# Nanobody substitutions against a gliding motility-associated protein

The target is a gliding motility-associated C-terminal domain-containing protein from Bacteroidota.

Target sequence: MVPNTFTPNGDGYNDRWEIELLDIFTEAVIEVYNTSGQRVYRSIGYNKAWDGTQNGKPLPTGTYYYVINLKVNADPLTGYVTIWR

Starting nanobody, numbered sequentially along the chain: EVQLQASGGGFVQPGGSLRLSCAASGYTFSSNPMGWFRQAPGKEREFVSAIGLSGSGSTYYADSVKGRFTISRDNSKNTVYLQMNSLRAEDTATYYCAPIGLFLLRSKAEREKYWGQGTQVTVSS

Here is the predicted structure of the unmutated complex.
Amino acid sequence: MVPNTFTPNGDGYNDRWEIELLDIFTEAVIEVYNTSGQRVYRSIGYNKAWDGTQNGKPLPTGTYYYVINLKVNADPLTGYVTIWR
Amino acid sequence: EVQLQASGGGFVQPGGSLRLSCAASGYTFSSNPMGWFRQAPGKEREFVSAIGLSGSGSTYYADSVKGRFTISRDNSKNTVYLQMNSLRAEDTATYYCAPIGLFLLRSKAEREKYWGQGTQVTVSS
Repeated sequence: MVPNTFTPNGDGYNDRWEIELLDIFTEAVIEVYNTSGQRVYRSIGYNKAWDGTQNGKPLPTGTYYYVINLKVNADPLTGYVTIWR
Repeated sequence: EVQLQASGGGFVQPGGSLRLSCAASGYTFSSNPMGWFRQAPGKEREFVSAIGLSGSGSTYYADSVKGRFTISRDNSKNTVYLQMNSLRAEDTATYYCAPIGLFLLRSKAEREKYWGQGTQVTVSS
């Protein structure tokens, strides 16, 4: 399940955007965008779950748009994820 | 209703081969990545292999089976296969197929209805 929220507040719970089974797809491209359309996260594969930072700086509480391309000739998975701080 | 029926298991000696099949129904097979998992007694279910939408598309393997197992699919038969060569005692397990693309969209609890009965593979001298 791709979670629609996580709370990267350092309490040890939901601090990272954990997406079960995504790490199997080592060629997958994961991108996250803010409401202005700027990309705030990109990875190839998902060995370490995203902690809601950009260049080491915490992103503000808000809703972001994700695109996950598994690279398996299927349409990308798209949706929204909310960071709660 | 989604149904998955794995078959082709059996008893085999170390170094032997088996070919598993998994017939799928109740969803759009051709638009869903498929996978194999296995569960040995007393252990948690673990990933074995996955395949993308084309028969020659992206394939993925657990390190423990790379080079020995080959996953394939035939969308005209709604069937995924696992060719298992050079079998070892540690490959003994119940093998399950799964619609791994649907699993990305489902909670662990919701996935439980998709596992089916599996097929037993026993590798013993």

Every structure and binding outcome here is a computational prediction, and none comes from an assay.

## The CDR2 and CDR3 loops

Binder L105, in CDR3, only brushes target M1 and L77. What is the expected affinity change for the L105F variant?

A decrease, so the starting design remains the parent sequence, the best so far and the basis for the next round. The variant cannot be placed reliably on the target; the aromatic ring may be too bulky here.

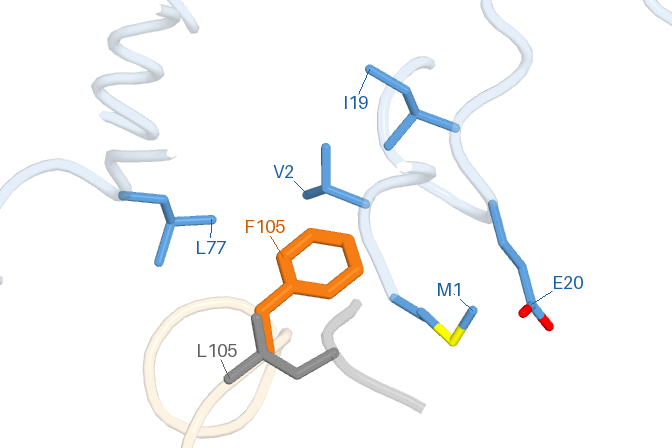
L105F beside target M1, V2 and L77, with the old side chain gray, the new one orange and target residues blue. Each close-up shows one of several predicted models, with close polar atoms joined by dashes; a bond that most other predictions lack is treated as absent in the text.

In CDR2, A50 grazes target I24, and G52 grazes target V72. What's the predicted binding outcome of A50D/G52E?

A large reduction, and the pair is dropped. No dependable bound structure emerges. Both substitutions put carboxylates near hydrophobic side chains, where shedding water would probably be costly.

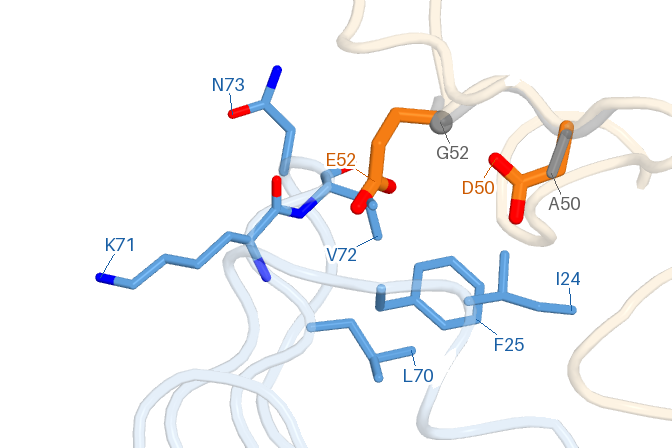
A50D/G52E laid onto the parent's pose, near target I24, F25 and V72.

Binder L53 makes a backbone hydrogen bond with target V72 and rests against target N73 and A74, while binder R106 bonds backbone to backbone with target M1. Does L53T/R106L confer improved recognition in the model?

Yes, greatly, and this becomes the parent sequence. Both backbone bonds persist, and T53 adds a hydrogen bond to the backbone of target V72, plausibly through its hydroxyl. Binder P33 gains contact with target F25, binder S58 switches its hydrogen bond from target K71 to E27, and binder F103 loses its bond to target M1. Either substitution could account for the gain.

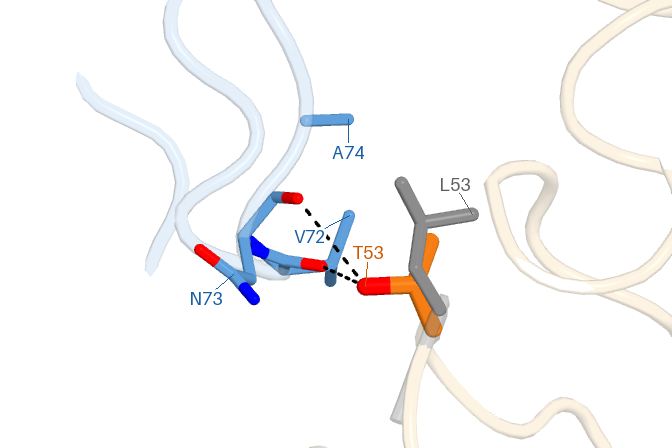
L53T with target V72, N73 and A74.

Binder S58 now hydrogen-bonds to target E27, and binder L106 holds the backbone bond with target M1. How is affinity expected to change with S58G/L106R?

It falls sharply, and the parent stands. G58 has no stable contact, while R106 keeps the backbone bond. Binder F103 regains its bond, but Y60 loses one to target E27, and L104 leaves target L22 and F25. Losing the serine's hydroxyl, the leucine or both may be responsible.

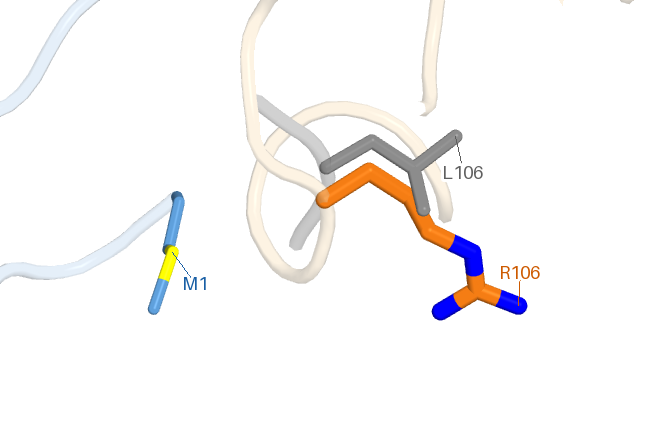
L106R beside target M1.

## The hydrophobic surface around target L21 and F25

In CDR1, P33 lies against target F25 and V72. What's the modelled binding outcome of P33L?

A large reduction, so proline stays. Leucine reaches the same residues, but binder S58 and Y60 lose their bonds to target E27, and binder L104 loses target L22. The larger side chain may nudge the binder out of position.

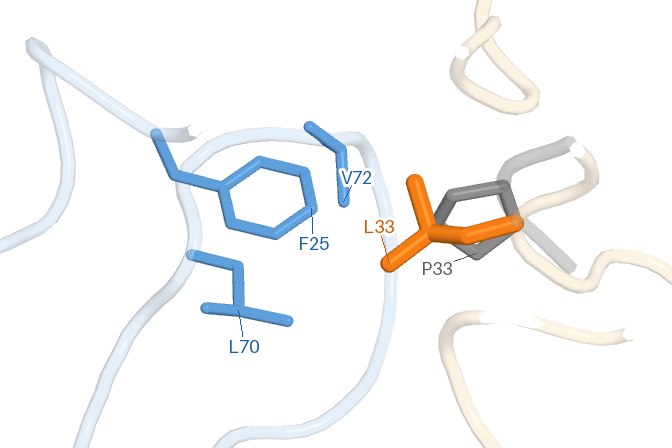
P33L with target F25, L70 and V72.

Binder R111 forms a salt bridge with target E20 and leans on target L21, while binder L106 bonds to the backbone of target M1. Is L106K/R111Y predicted to improve recognition?

No, recognition worsens greatly, and the parent is kept. The variant has no reliable placement. Tyrosine cannot replace arginine's charge, a likely cost, though the lysine may also contribute.

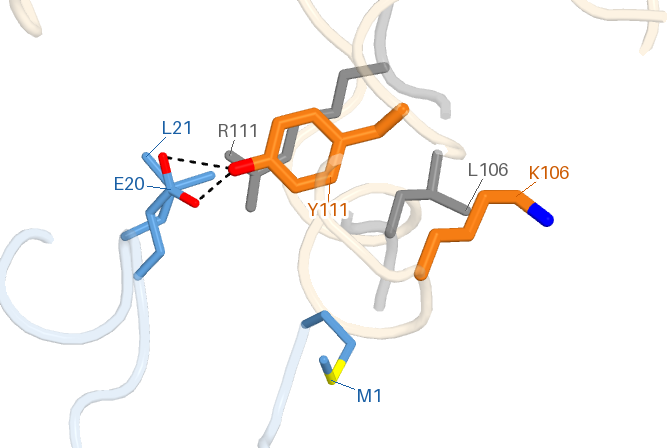
L106K/R111Y with target M1, E20 and L21.

Binder L104 makes a backbone bond with target M1 and nestles among target L21, L22, F25 and L70. What is the expected affinity change for the L104I variant?

An increase, and I104 joins the parent sequence. Its backbone bonds with both M1 and V2 of the target, and its side chain meets target F25, L70 and L77. Branching nearer the backbone may favor an extended shape suited to that pairing. The gain comes despite binder P33 losing target F25 and binder S58 losing its bond to target E27.

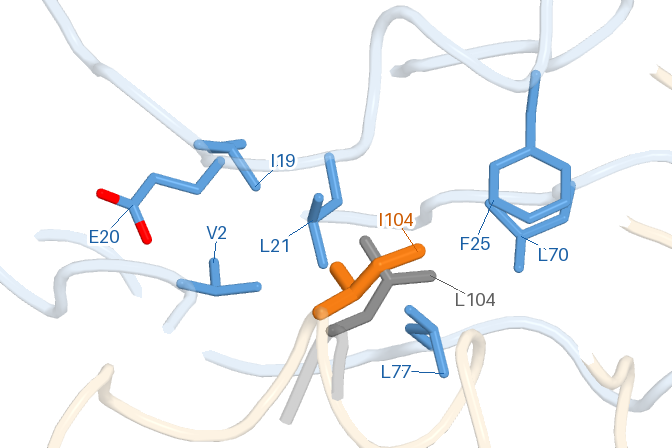
L104I among target V2, L21, F25, L70 and L77.

## The target's glutamates and N-terminus

Binder S58 now only skims target E27, K71 and V72, while binder R111 keeps its salt bridge with target E20. What's the computed binding outcome of S58A/R111G?

A large reduction, so neither is kept. No trustworthy complex is obtained. Removing the salt bridge is a plausible cause, although this round cannot separate it from the loss of serine.

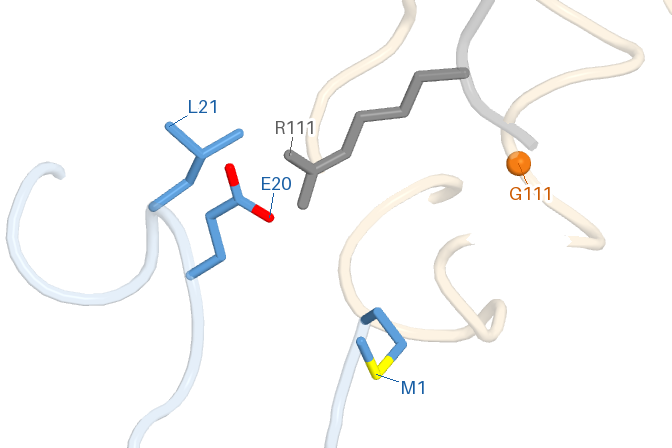
R111G near target M1, E20 and L21.

The only steady contact of binder L106 is its backbone bond with target M1. Does L106Q confer improved recognition in the prediction?

No, recognition is much worse, and leucine remains. Glutamine makes the same bond, so the contacts do not explain the result. The side chain evidently matters, perhaps in shaping CDR3.

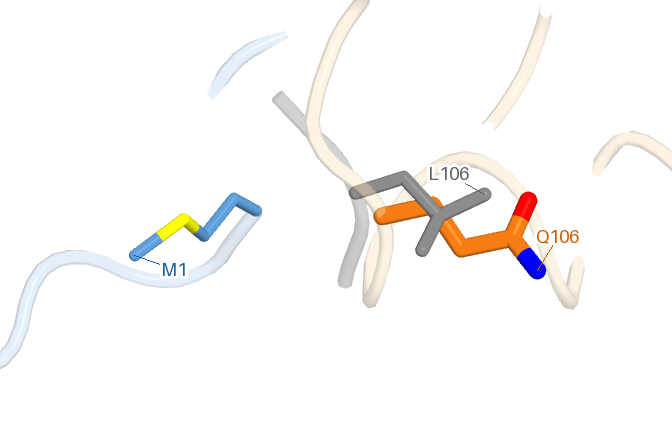
L106Q beside target M1.

In CDR2, S56 sits against target V72 and N73, and S58 lightly touches target E27, K71 and V72. What affinity change is expected for S56Y/S58M?

None to speak of, and the parent is unchanged. Y56 finds no lasting contact, M58 lies against target E27, and binder Y60 loses its bond to that glutamate. Gains and losses may roughly cancel.

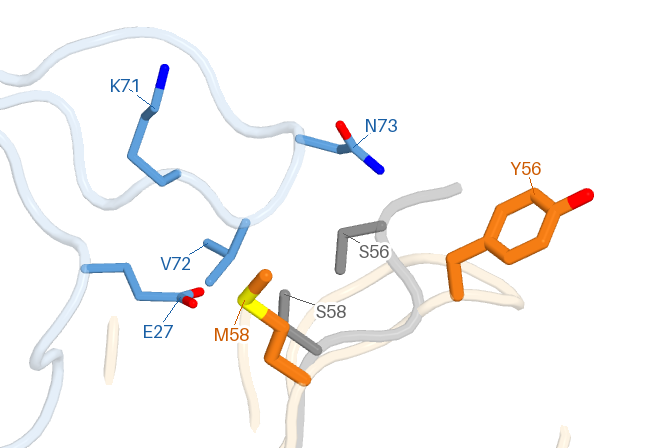
S56Y/S58M with target E27, K71, V72 and N73.

Binder I104 pairs with the backbone of target M1 and V2 and contacts target F25, L70 and L77; binder L106 also bonds to target M1. What's the predicted binding outcome of I104V/L106F?

A large reduction, and the pair is discarded. The backbone bonds survive, but V104 retains only target L77 as a packing partner, and binder Y60 loses its bond to target E27. Valine may be too short to fill the site, though the phenylalanine could share the blame.

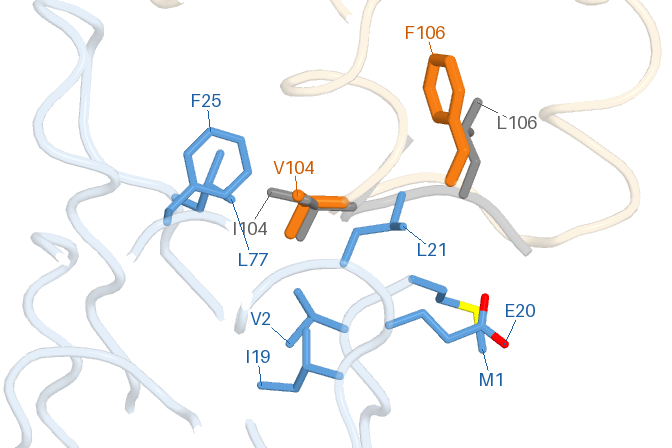
I104V/L106F with target M1, V2, F25 and L77.

## The rim of the interface and target E20

In CDR1, N32 has no stable target contact, and in CDR2, G55 just grazes target N73. Is recognition predicted to improve with N32D/G55S?

Yes, it improves, and both enter the parent sequence. Neither new residue touches the target steadily, though binder P33 regains target F25. Direct contacts offer no explanation; an effect on loop shape is possible.

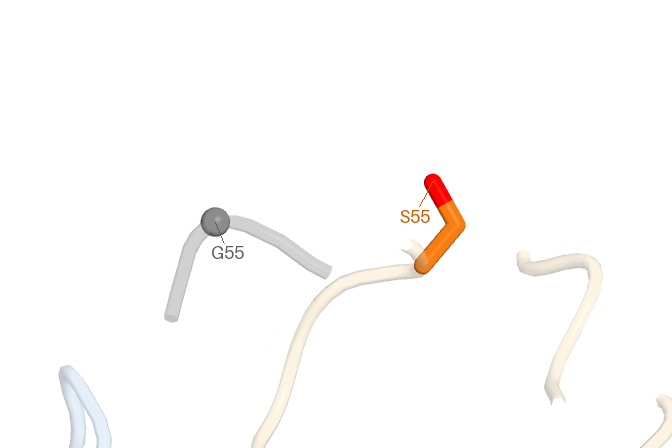
G55S, with the old binder laid onto the new pose and no target residue close enough to draw.

Binder R111 still pairs its charge with target E20. What is the expected affinity change for the R111S variant?

A large decrease, so arginine stays. Here the position changes alone, and the variant again lacks a convincing placement. Together with the tyrosine and glycine variants, this suggests that the salt bridge anchors the binder.

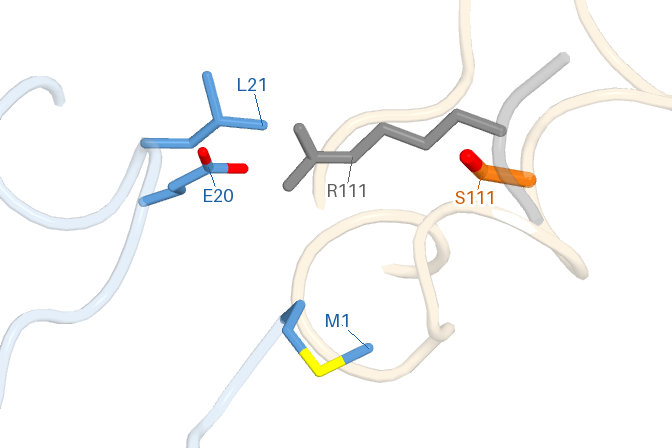
R111S near target M1, E20 and L21.

## The surface from target L77 to F25

Binder A50 grazes target I24, and binder L105 now rests on target L77. What's the modelled binding outcome of A50V/L105I?

A large reduction, leaving the parent in place. V50 meets target F25 and I105 keeps target L77, but binder I104 loses the contact with target L21 that it has in this parent. Either branched side chain might shift the fit.

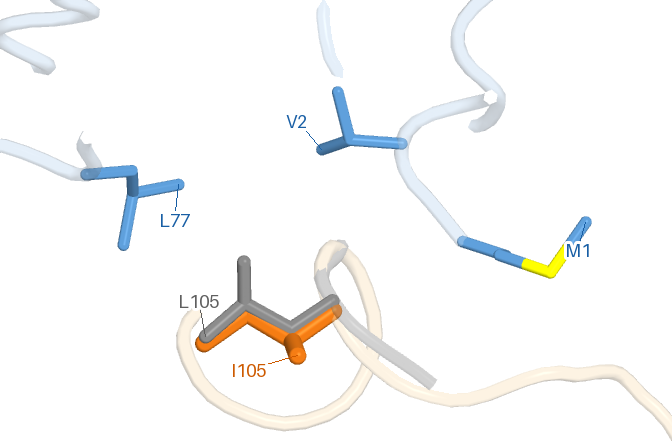
L105I with target M1, V2 and L77.

Binder L105 contacts target L77, while binder S107 scarcely reaches target M1. Does L105T/S107M confer improved recognition in the model?

No; recognition is essentially unaffected, and the parent is retained. T105 still meets target L77, and M107 settles against target M1. Both may be tolerated, or one may offset the other.

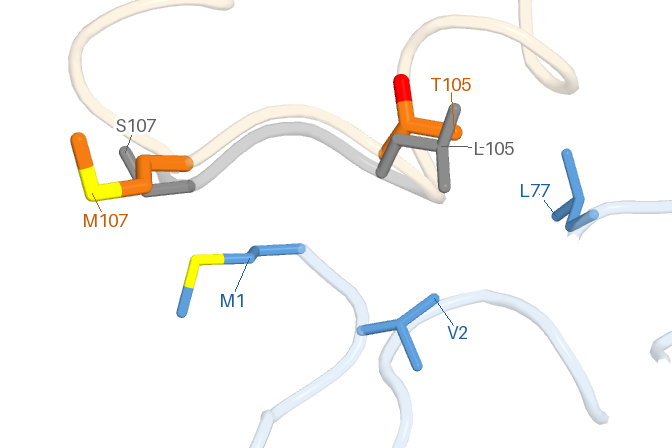
L105T/S107M with target M1, V2 and L77.

Binder S58 brushes target E27, and binder L105 lies on target L77. How is affinity expected to change with S58Y/L105P?

It drops steeply, and neither is carried forward. Y58 presses against target E27 and P105 keeps target L77, while binder F103 replaces I104 against target L21. Proline may distort the stretch that pairs with the target's backbone, though tyrosine's bulk could also matter.

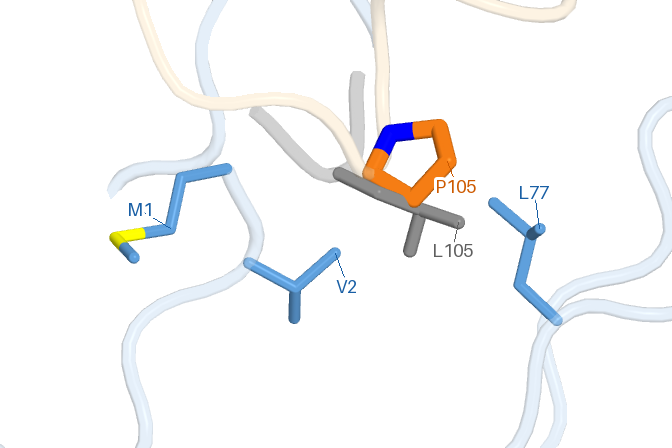
L105P with target M1, V2 and L77.

Binder I104 bonds with target M1 and V2 and touches target L21, F25, L70 and L77; binder S107 skims target M1. What's the computed binding outcome of I104L/S107L?

A reduction, so the parent holds. L104 contacts target L21, L22 and L70 but lacks the bond to target V2. Binder L107 meets target M1, binder F103 gains target L21, and binder L105 loses target L77. This fits the earlier preference for isoleucine at 104, although L107 is not tested alone.

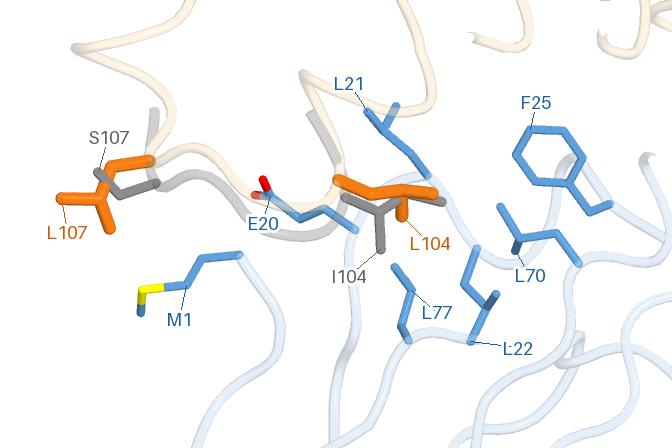
I104L/S107L with target M1, L21, L22, F25, L70 and L77.

Binder P33 sits against target F25 and V72 in the current parent. Is P33L predicted to improve recognition in this background?

No, recognition again worsens greatly, and proline is kept. L33 touches only target F25, binder T53 loses its bond to target V72, and binder I104 loses target L77. Disruption in both backgrounds suggests that proline's compactness or rigidity helps seat the binder.

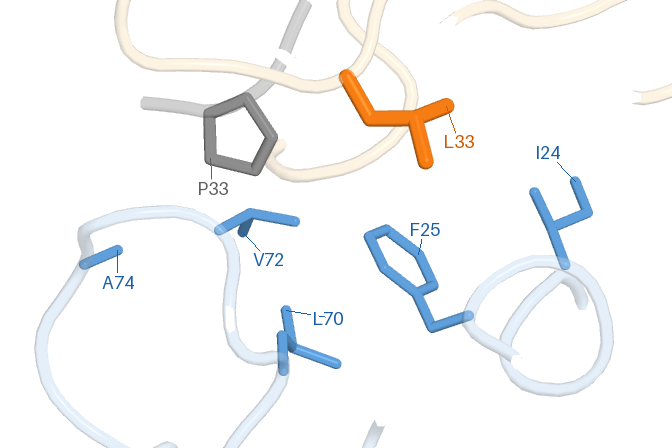
P33L with target I24, F25, L70 and V72.

In CDR1, F29 makes no lasting target contact, while binder L105 rests on target L77. What is the expected affinity change for F29D/L105F?

A large decrease, and the pair is rejected. D29 also makes no steady contact, F105 keeps target L77, and binder F103 gains target L21, none of which explains the drop. L105F is unfavorable alone in the starting design, and aspartate may additionally disturb the folding of CDR1.

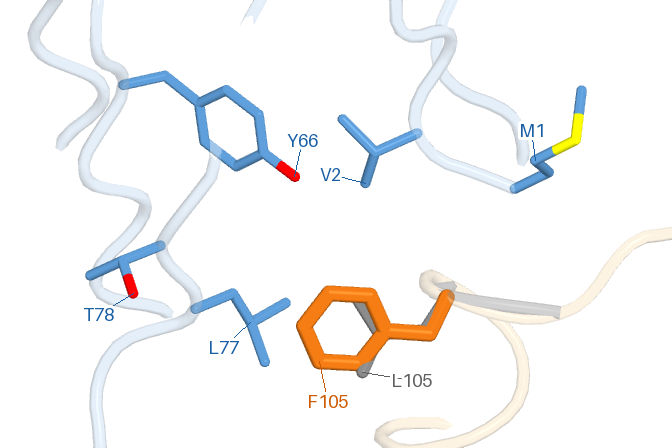
L105F with target M1, V2, Y66, L77 and T78.

## The whole interface

The best design carries N32D/L53T/G55S/L104I/R106L and is predicted to bind far better than the start, with a confidently modelled interface.

Final sequence: EVQLQASGGGFVQPGGSLRLSCAASGYTFSSDPMGWFRQAPGKEREFVSAIGTSSSGSTYYADSVKGRFTISRDNSKNTVYLQMNSLRAEDTATYYCAPIGLFILLSKAEREKYWGQGTQVTVSS

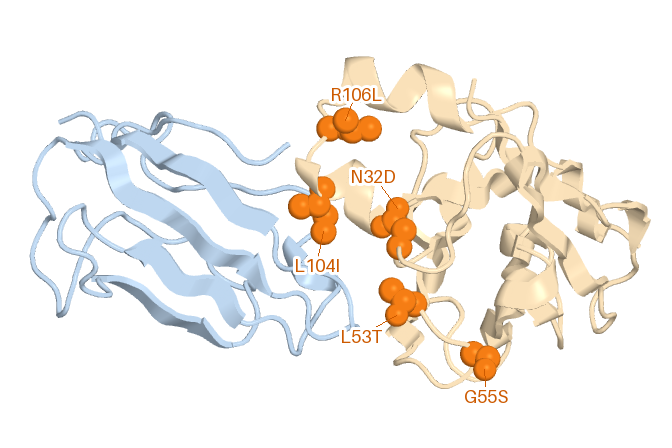
The final complex, with the target pale blue, the binder pale orange and side chains that differ from the start as orange spheres.

The predictions favor a CDR3 whose backbone pairs with target M1 and V2. Isoleucine is preferred at binder position 104, against target L21, F25, L70 and L77, and leucine at 106, for reasons the contacts leave open. Binder L105 covers target L77. The positive side chains of binder K108 and R111 engage target E20, and every variant lacking R111 fares much worse.

They also favor hydrophobic cover for target L21, I24, F25 and V72, supplied by a compact P33 together with F37, F47, Y60 and I100 of the binder. Binder T53 offers a hydrogen bond to the backbone of target V72, although it, like D32 and S55, is supported only as part of a pair.

The predictions argue against removing the charge at binder position 111, and against leucine at 33, glutamine at 106 or phenylalanine at 105. Paired substitutions add less certain warnings against acids at 50 and 52, valine at 104 and proline at 105.